# Designing a nanobody against a Mor transcription activator domain-containing protein

Target, a Mor transcription activator domain-containing protein from Gammaproteobacteria (possibly one domain of it): MVIEIIAIIGLNSTMKLIKSFGGTTFPIGKGIRFLGGPNAKRLRTILSDAEIKELSIYFAGVPLYLPRCDRVLREIRNRVFLKEYHAMRQAGASSLKCMRELPPKYGVTDRYGWDLLKKHRELVKSTGSVK

Starting design, a 115-residue nanobody: QVQLVESGGGLVQAGGSLRLSCAASGFTGDIDIMAWYRQAPGKEREWVAAIILAGGITKYADSVKGRFTISRDNAKNTVYLQMNSLKPEDTAVYYCYVFNGGDYWGQGTQVTVSA

Predicted complex (target, then binder):
């Protein structure tokens, strides 16, 4: 959900949306009825008319689940952590070297970093085994 | 460091075609989203098209559906925008956008469509 919203309106506008309405399900409607209605008016305080229109087209009347802002920031941090870990590994760094450097850089504990890697490996294995 | 280099802009007559390219370099790990935005003089920047790289999912603004096609070269972190049946209203600076945990913007390439 959040990745799709970022694809349409960009990170900055997505974060405005999450800061204003995070932790809710926002009703996104279709067409002129939505665009002239009260929910679109609420969005205009933070988004452009073009951004609101593109959201309404993309979601086509599907309610927009907006995670809490702290959850969104945590998910983005974790994604960037994992990308950097795998890039360092691919460049020849040991897992111990990565885990010495990355957790302090991202403001997490060593244990959280190892747990994140474990969860990621389990997710990859589970999707690969569903064949 | 991180660079986004747009190319392929120019002057074209209405009904013509252009192909924009955006080469992304210096990114750590896989890119999540590549997209095109545009900004005409005196108007707000608007989204044009995006590709969500996991799964190759493409999305388009309603004003360009059926005329523009976003695509990518998986091996090179390069995204393309094929623009067909161009109209004067497509005249704008076109910006490449990348999301990979943060947002990154290109410098823009001018597309001018004459009547």
């Amino acid at each position: 959900m959040v990745i799709e919203i970022i694809a349409i309106i960009g990170l900055n506008s997505t974060m405005k949306l999450i800061k204003s309405f995070g932790g809710t399900t926002f009703p996104i409607g279709k067409g002129i009825r939505f665009l002239g209605g009260p929910n679109a008016k609420r969005l205009r305080t933070i988004l452009s008319d073009a951004e609101i229109k593109e959201l309404s087209i993309y979601f086509a009347g599907v309610p927009l689940y907006l995670p809490r802002c702290d959850r969104v920031l945590r998910e983005i941090r974790n994604r960037v952590f994992l990308k950097e870990y795998h890039a360092m590994r691919q460049a020849g760094a040991s897992s111990l070297k990565c885990m010495r450097e990355l957790p302090p850089k991202y403001g997490v504990t060593d244990r959280y970093g190892w747990d994140l890697l474990k969860k990621h490996r389990e997710l990859v294995k589970s999707t690969g085994s569903v064949k | 460091q991180v660079q986004l280099v747009e190319s392929g802009g120019g002057l074209v007559q209405a009904g013509g075609s252009l192909r924009l390219s955006c080469a992304a370099s210096g990114f750590t790990g896989d890119i999540d989203i590549m997209a095109w935005y545009r900004q005409a003089p005196g108007k707000e920047r608007e989204w044009v098209a995006a590709i969500i790289l996991a799964g190759g999912i493409t999305k388009y603004a309603d004003s360009v559906k059926g005329r523009f096609t976003i695509s990518r070269d998986n091996a090179k972190n390069t995204v393309y925008l094929q623009m067909n049946s161009l109209k004067p209203e497509d005249t704008a600076v076109y910006y490449c956008y990348v999301f990979n945990g943060g947002d990154y913007w290109g410098q823009g390439t001018q597309v001018t469509v004459s009547a």

Residues are numbered sequentially along each chain, not by an antibody scheme. Nothing was measured in a lab: every structure and every effect was computed.

The site was largely helical. Target I3, I6, A7, I8 and L11 formed a hydrophobic patch, with E54, I57 and Y58 nearby, while another stretch presented I76, V80 and the basic residues R79 and K83.

In the starting model, binder I33 and F99 lay against the hydrophobic patch. Binder Y37, W47 and Y97 hydrogen-bonded to the target backbone between A7 and L11, and binder D32 formed salt bridges with target R79 and K83.

A script chose the substitutions. Each trial was built on and compared with the baseline, the best design up to that point. Substituted residues are always the binder's.

## Trial 1: L53→S and D103→H

With L53→S in CDR2 and D103→H in CDR3, predicted binding was far weaker. L53 had made no lasting contact, whereas D103 had rested against target L11. The variant could not be placed reliably on the target, so its new contacts were unknown. Either substitution could have been responsible, and the baseline stayed.

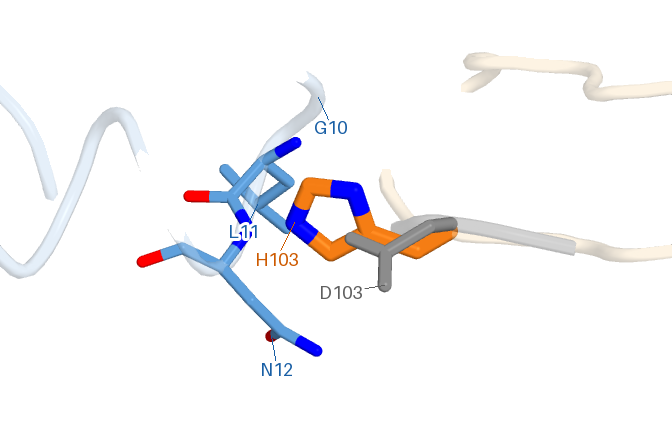
D103→H overlaid on the baseline pose near target G10, L11 and N12, with the old side chain gray, the new one orange and target residues blue. The close-ups each come from a single predicted structure, whose polar contacts are dashed; only those that persist from model to model count as bonds in the text.

## Trial 2: D30→E, I52→S and Y97→F

The combination of D30→E in CDR1, I52→S in CDR2 and Y97→F in CDR3 underperformed badly in silico. D30 had made a backbone hydrogen bond to target K83, I52 had touched target E4, and Y97 had hydrogen-bonded to the backbone of target L11. Phenylalanine lacks the hydroxyl for that bond, and serine offers less packing surface than isoleucine. Both were plausible costs, but no dependable pose emerged, and all three were discarded.

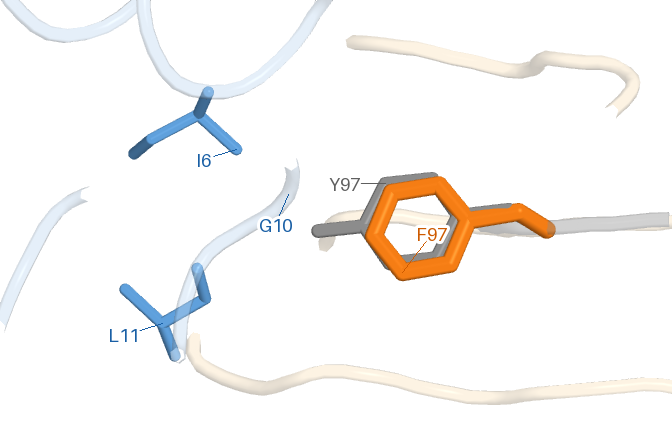
Y97→F overlaid on the baseline pose, with target I6, G10 and L11.

## Trial 3: F99→Y and G101→M

Together, F99→Y and G101→M in CDR3 were expected to hurt severely. F99 had nestled against target I3, I6 and L11, while G101 had only grazed target L11, I76 and V80. One substitution added a polar group among hydrocarbons, and the other put a long side chain where there had been none. The modelled complex became uncertain, and neither was kept.

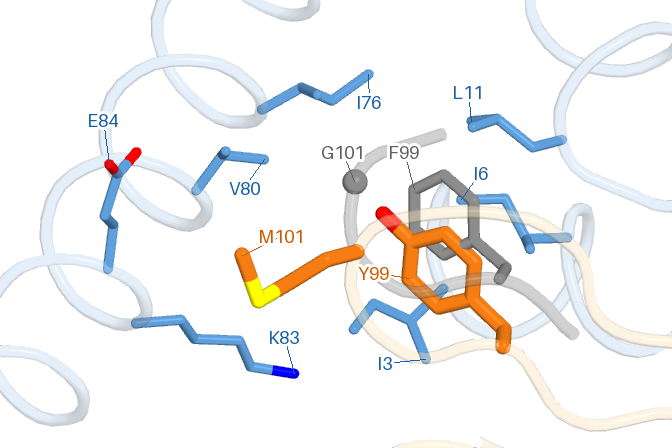
F99→Y and G101→M, with target I3, I6, L11, I76, V80, K83 and E84.

## Trial 4: F99→Y

F99→Y alone made predicted binding much weaker. Tyrosine differs from phenylalanine by just a hydroxyl, yet the fit against target I3, I6 and L11 gave way to an unreliable pose. The hydroxyl probably lacked room or a hydrogen-bonding partner there. This substitution could account for trial 3 by itself, which left the effect of G101→M unknown. F99 was retained.

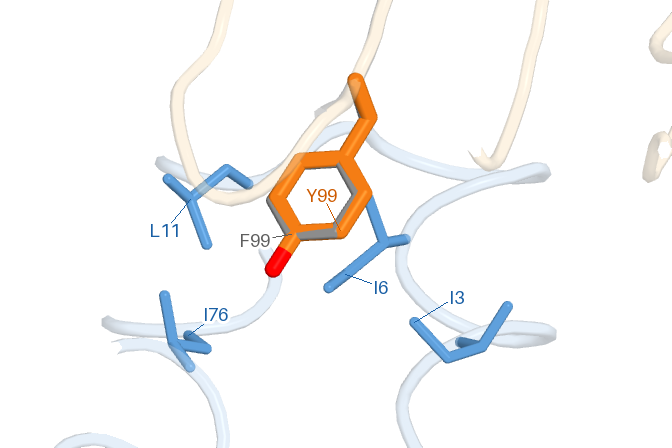
F99→Y overlaid on the baseline pose, with target I3, I6, L11 and I76.

## Trial 5: Y97→K

Y97→K underperformed the baseline by a wide margin in silico. Tyrosine had held its hydroxyl on a rigid ring, within reach of the backbone of target L11. Lysine can also donate hydrogen bonds, but it is flexible and charged, and likely suited this hydrophobic edge poorly. No convincing complex was obtained, and Y97 stayed.

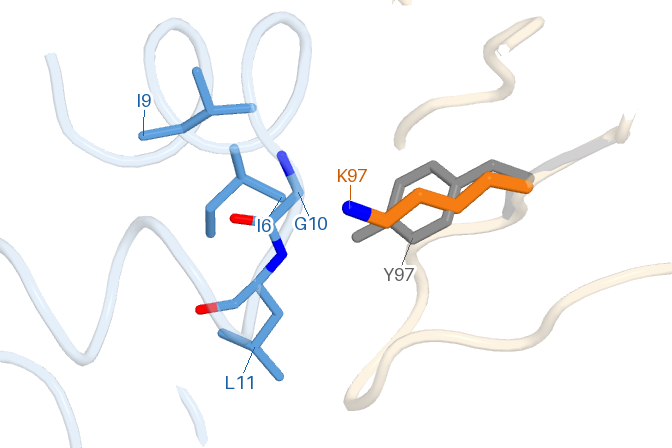
Y97→K overlaid on the baseline pose, with target I6, I9, G10 and L11.

## Trial 6: I33→T and N100→I

Predicted binding fell sharply with I33→T in CDR1 and N100→I in CDR3. I33 had covered target I3, I6 and A7, whereas N100 had merely brushed target V80 and K83. Threonine is branched like isoleucine but smaller and more polar, so poorer coverage of the patch was a reasonable suspect. With two changes and no settled pose, that remained an inference. Both were dropped.

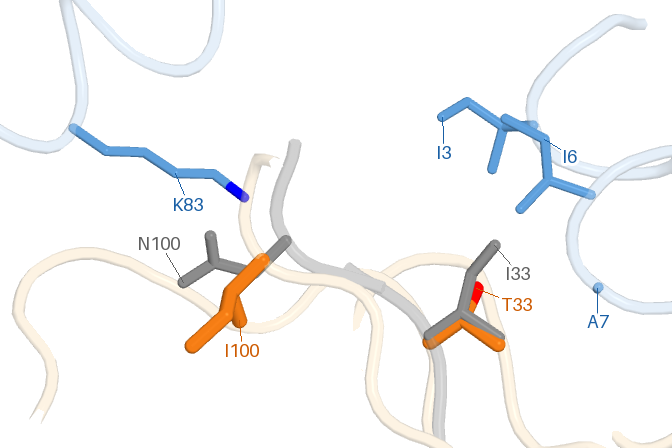
I33→T and N100→I overlaid on the baseline pose, with target I3, I6, A7 and K83.

## Trial 7: L53→E, I57→T and N100→H

With L53→E and I57→T in CDR2 and N100→H in CDR3, predicted binding was stronger. Where leucine had lacked a regular partner, E53 formed a salt bridge with target R79. H100 settled against target V80 and K83, which asparagine had hardly reached. Binder position 57 made no consistent contact before or after. Elsewhere, binder D32 gained packing against target K83, and binder F99 against target I76.

An added acid and a broader ring both made chemical sense against this partly basic, partly hydrophobic helix, although neither was tested alone. All three substitutions entered the baseline.

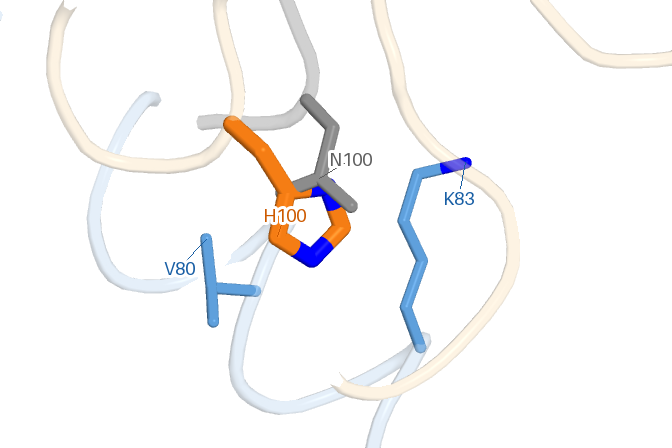
N100→H, with target V80 and K83.

## Trial 8: I33→K

I33→K was expected to hurt greatly. Isoleucine had supplied a compact nonpolar surface to target I3, I6 and A7. Lysine would have brought a charge into that patch, probably at the cost of stripping water from its amino group. The variant had no trustworthy pose, and I33 remained.

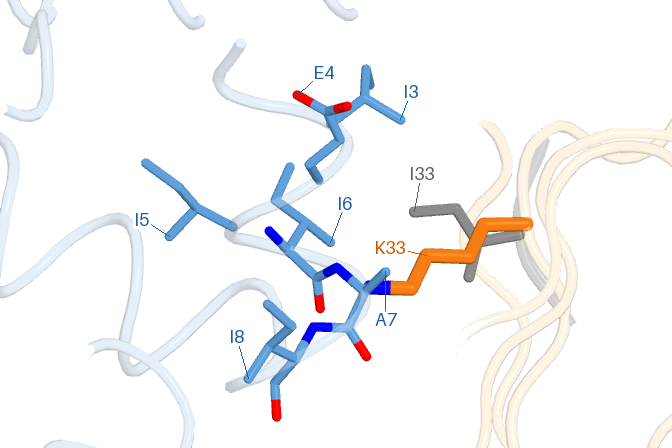
I33→K overlaid on the baseline pose, with target I3, E4, I5, I6, A7 and I8.

## Trial 9: I33→D and D103→G

Pairing I33→D with D103→G gave far weaker predicted binding. Aspartate put a charge where isoleucine had met target I3, I6 and A7, and glycine removed the side chain that had leaned on target L11. The pose was unresolved, and neither was adopted. Threonine, lysine and aspartate at position 33 had all accompanied large losses, consistent with a need for hydrophobicity, though only lysine was tested alone.

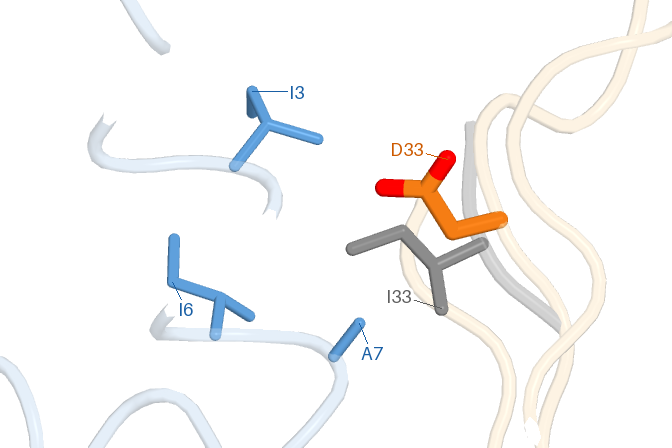
I33→D overlaid on the baseline pose, with target I3, I6 and A7.

## Trial 10: T28→S and I52→L

The variant with T28→S in CDR1 and I52→L in CDR2 outperformed the baseline in silico. S28 touched target E84, as threonine had. I52 had contacted target E4 and A7, but L52 kept only A7, and binder D32 lost its salt bridge with target K83. These contacts did not explain the gain, which could not be assigned to either substitution. Both were carried forward.

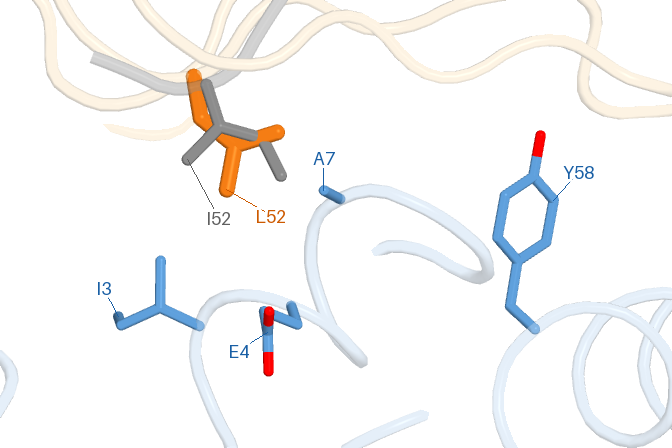
I52→L, with target I3, E4, A7 and Y58.

## Trial 11: A50→F

A50→F in CDR2 made predicted binding weaker. Alanine had touched only target A7, while phenylalanine reached A7, I8 and Y58, and binder D32 regained its salt bridge with target K83. However, binder W47 and Y97 lost their hydrogen bonds to the backbone of target A7 and L11, respectively. The bulky ring seemed to have shifted the binder, buying extra packing at the expense of more valuable bonds. The baseline kept A50.

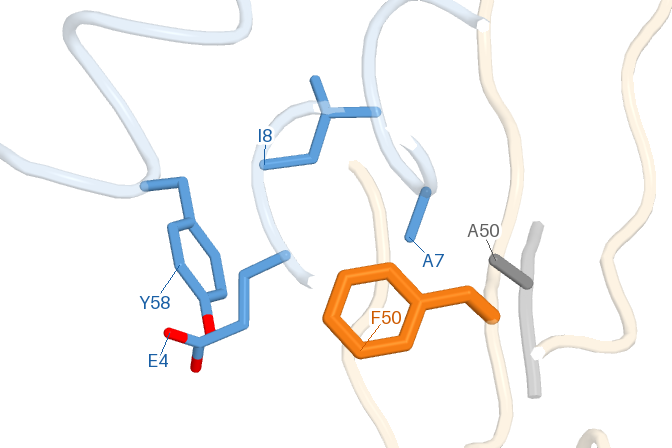
A50→F, with target E4, A7, I8 and Y58.

## Trial 12: E53→D, K59→P and F99→P

Taken together, E53→D and K59→P in CDR2 and F99→P in CDR3 were expected to hurt heavily. E53 had paired with target R79, K59 had lain against target Y58, and F99 had contacted target I6, L11 and I76. Aspartate shortened the acid's reach, while the prolines removed large side chains and could have distorted the backbone. No credible pose remained to distinguish these explanations, and the baseline was unchanged.

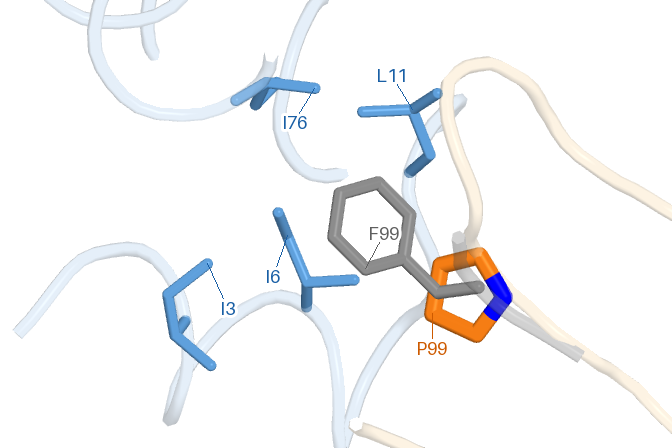
F99→P overlaid on the baseline pose, with target I3, I6, L11 and I76.

## Trial 13: A50→T, G101→A and D103→E

A variant carrying A50→T, G101→A and D103→E strongly underperformed in silico. A50 had sat against target A7, G101 had skimmed target I76 and V80, and D103 had touched target L11. Each substitution enlarged a residue slightly, so crowding was possible, but the uncertain pose could not show where. The set was rejected.

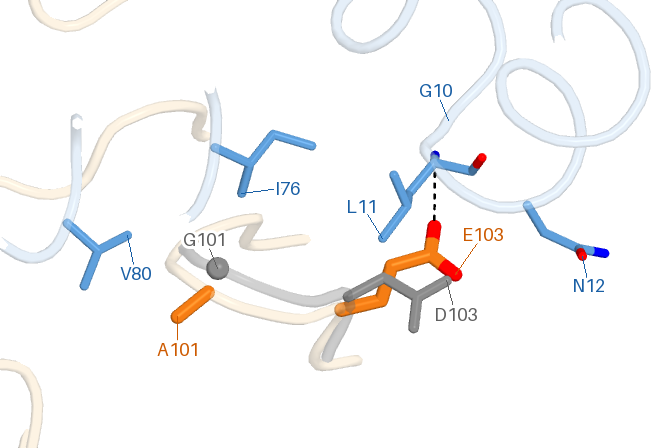
D103→E and G101→A, with target G10, L11, N12, I76 and V80.

## Trial 14: G101→L

Predicted binding was much weaker with G101→L alone. Glycine's faint contact with target I76 and V80 might have suggested a gap for leucine to fill, yet no reliable complex resulted. Either there was too little room, or CDR3 needed a backbone shape that glycine adopts most easily. Both readings also fitted the variants containing methionine or alanine here. G101 was retained.

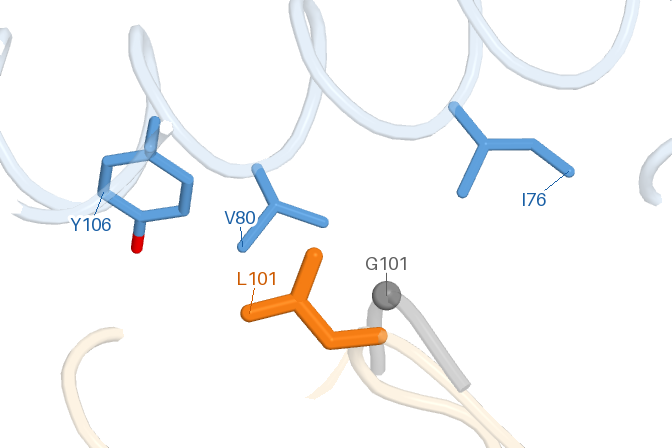
G101→L, with target I76, V80 and Y106.

## Trial 15: D103→E

On its own, D103→E was expected to help. Glutamate preserved aspartate's packing against target L11 and added a hydrogen bond to that residue's backbone. The extra methylene probably let the carboxylate reach its partner. This pointed to A50→T, G101→A or their combination with it as the problem in trial 13, showing how a useful substitution can be hidden in a group. E103 joined the baseline.

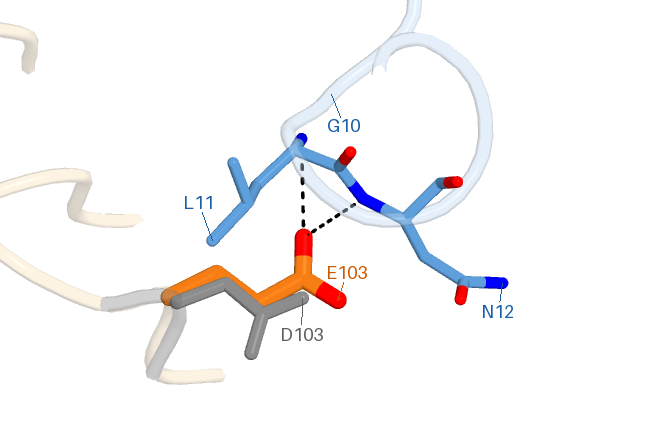
D103→E, with target G10, L11 and N12.

## Trial 16: A50→K and L52→W

A50→K combined with L52→W left predicted binding far weaker. Both original residues had rested on target A7. The replacements were much larger, and lysine added a charge, so overfilling this close approach was a likely explanation. The pose was too doubtful to confirm it or to separate the two, and neither was kept.

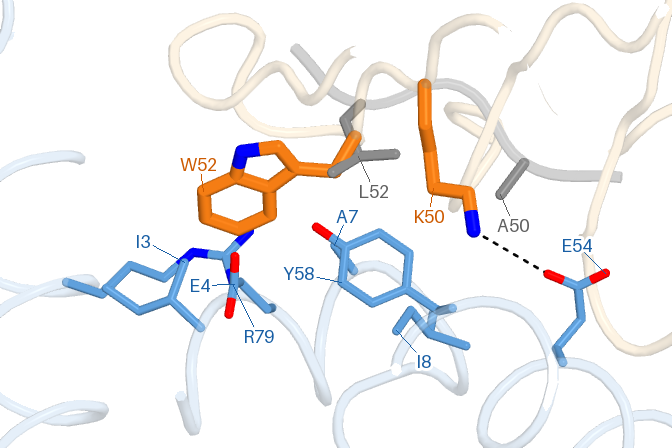
L52→W and A50→K, with target I3, E4, A7, I8, E54, Y58 and R79.

## Trial 17: S28→D and F99→T

With S28→D and F99→T, the design underperformed markedly in silico and had no well-defined pose. S28 had touched target E84, which could repel an aspartate. Threonine was probably too small and polar to replace F99 against target I6, L11 and I76. Either change might have sufficed, and the baseline stood.

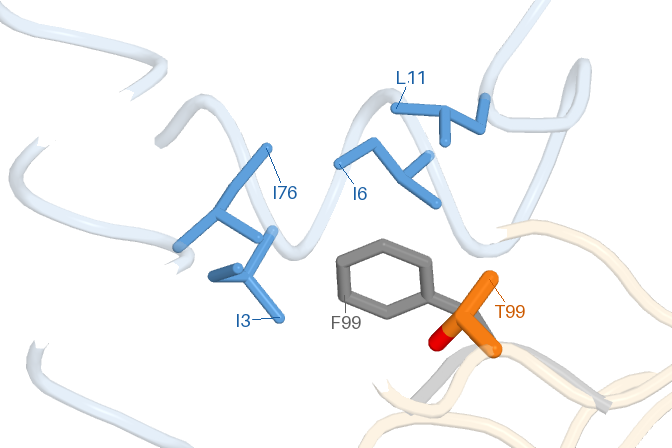
F99→T overlaid on the baseline pose, with target I3, I6, L11 and I76.

## Trial 18: D32→E

D32→E in CDR1 greatly weakened predicted binding. Aspartate had formed a salt bridge with target R79 while lying against target K83. Glutamate kept the charge but lost any dependable pose, suggesting that side-chain length mattered here. The same small extension that was favorable at position 103 apparently did not fit at position 32, and D32 stayed.

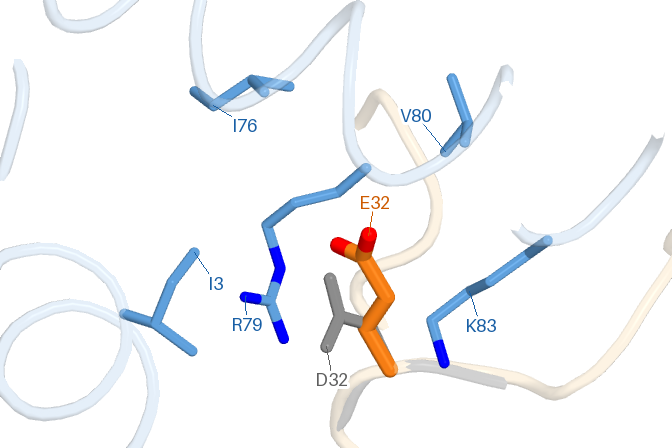
D32→E, with target I3, I76, R79, V80 and K83.

## The resulting design

The best design came from trial 15 and carried T28→S, I52→L, L53→E, I57→T, N100→H and D103→E. It far outperformed the starting design in silico, with a confidently modelled interface. In this model, binder E53 paired with target K83 instead of R79, so its partner among the basic residues was not fixed.

Final sequence: QVQLVESGGGLVQAGGSLRLSCAASGFSGDIDIMAWYRQAPGKEREWVAAILEAGGTTKYADSVKGRFTISRDNAKNTVYLQMNSLKPEDTAVYYCYVFHGGEYWGQGTQVTVSA

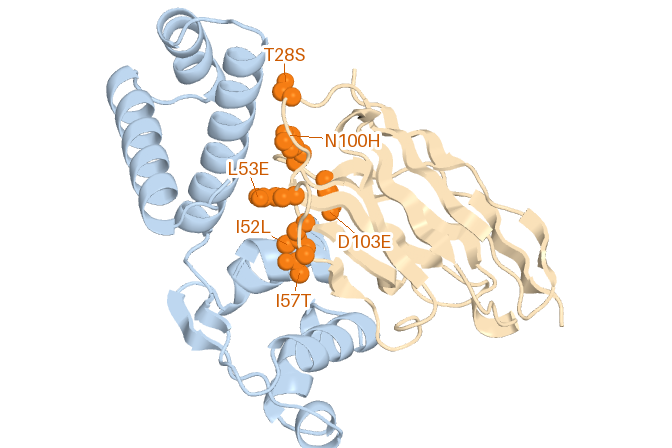
The whole final complex, with the target pale blue, the binder pale orange and side chains that differ from the start as orange spheres.

## What this target wants from a binder

The predictions favored nonpolar side chains against target I3, I6, A7, L11 and I76, supplied by binder I33 and F99. They also favored hydrogen bonds to the target backbone from A7 to L11. Binder Y97 and the longer acid E103 both bonded there, as did framework Y37 and W47, which were never varied.

Opposite target R79 and K83, the favored arrangement was a short acid at binder position 32, with glutamate at 53 and histidine at 100, the latter also covering target V80. E53 and H100 were supported only as part of a group, as were S28 and L52.

The predictions favored leaving binder A50 small and G101 as glycine. They argued against charge at position 33, even an added hydroxyl at 99, lysine at 97, a longer acid at 32, and bulk at 50 or 101, where a larger side chain did not make for a better modelled fit.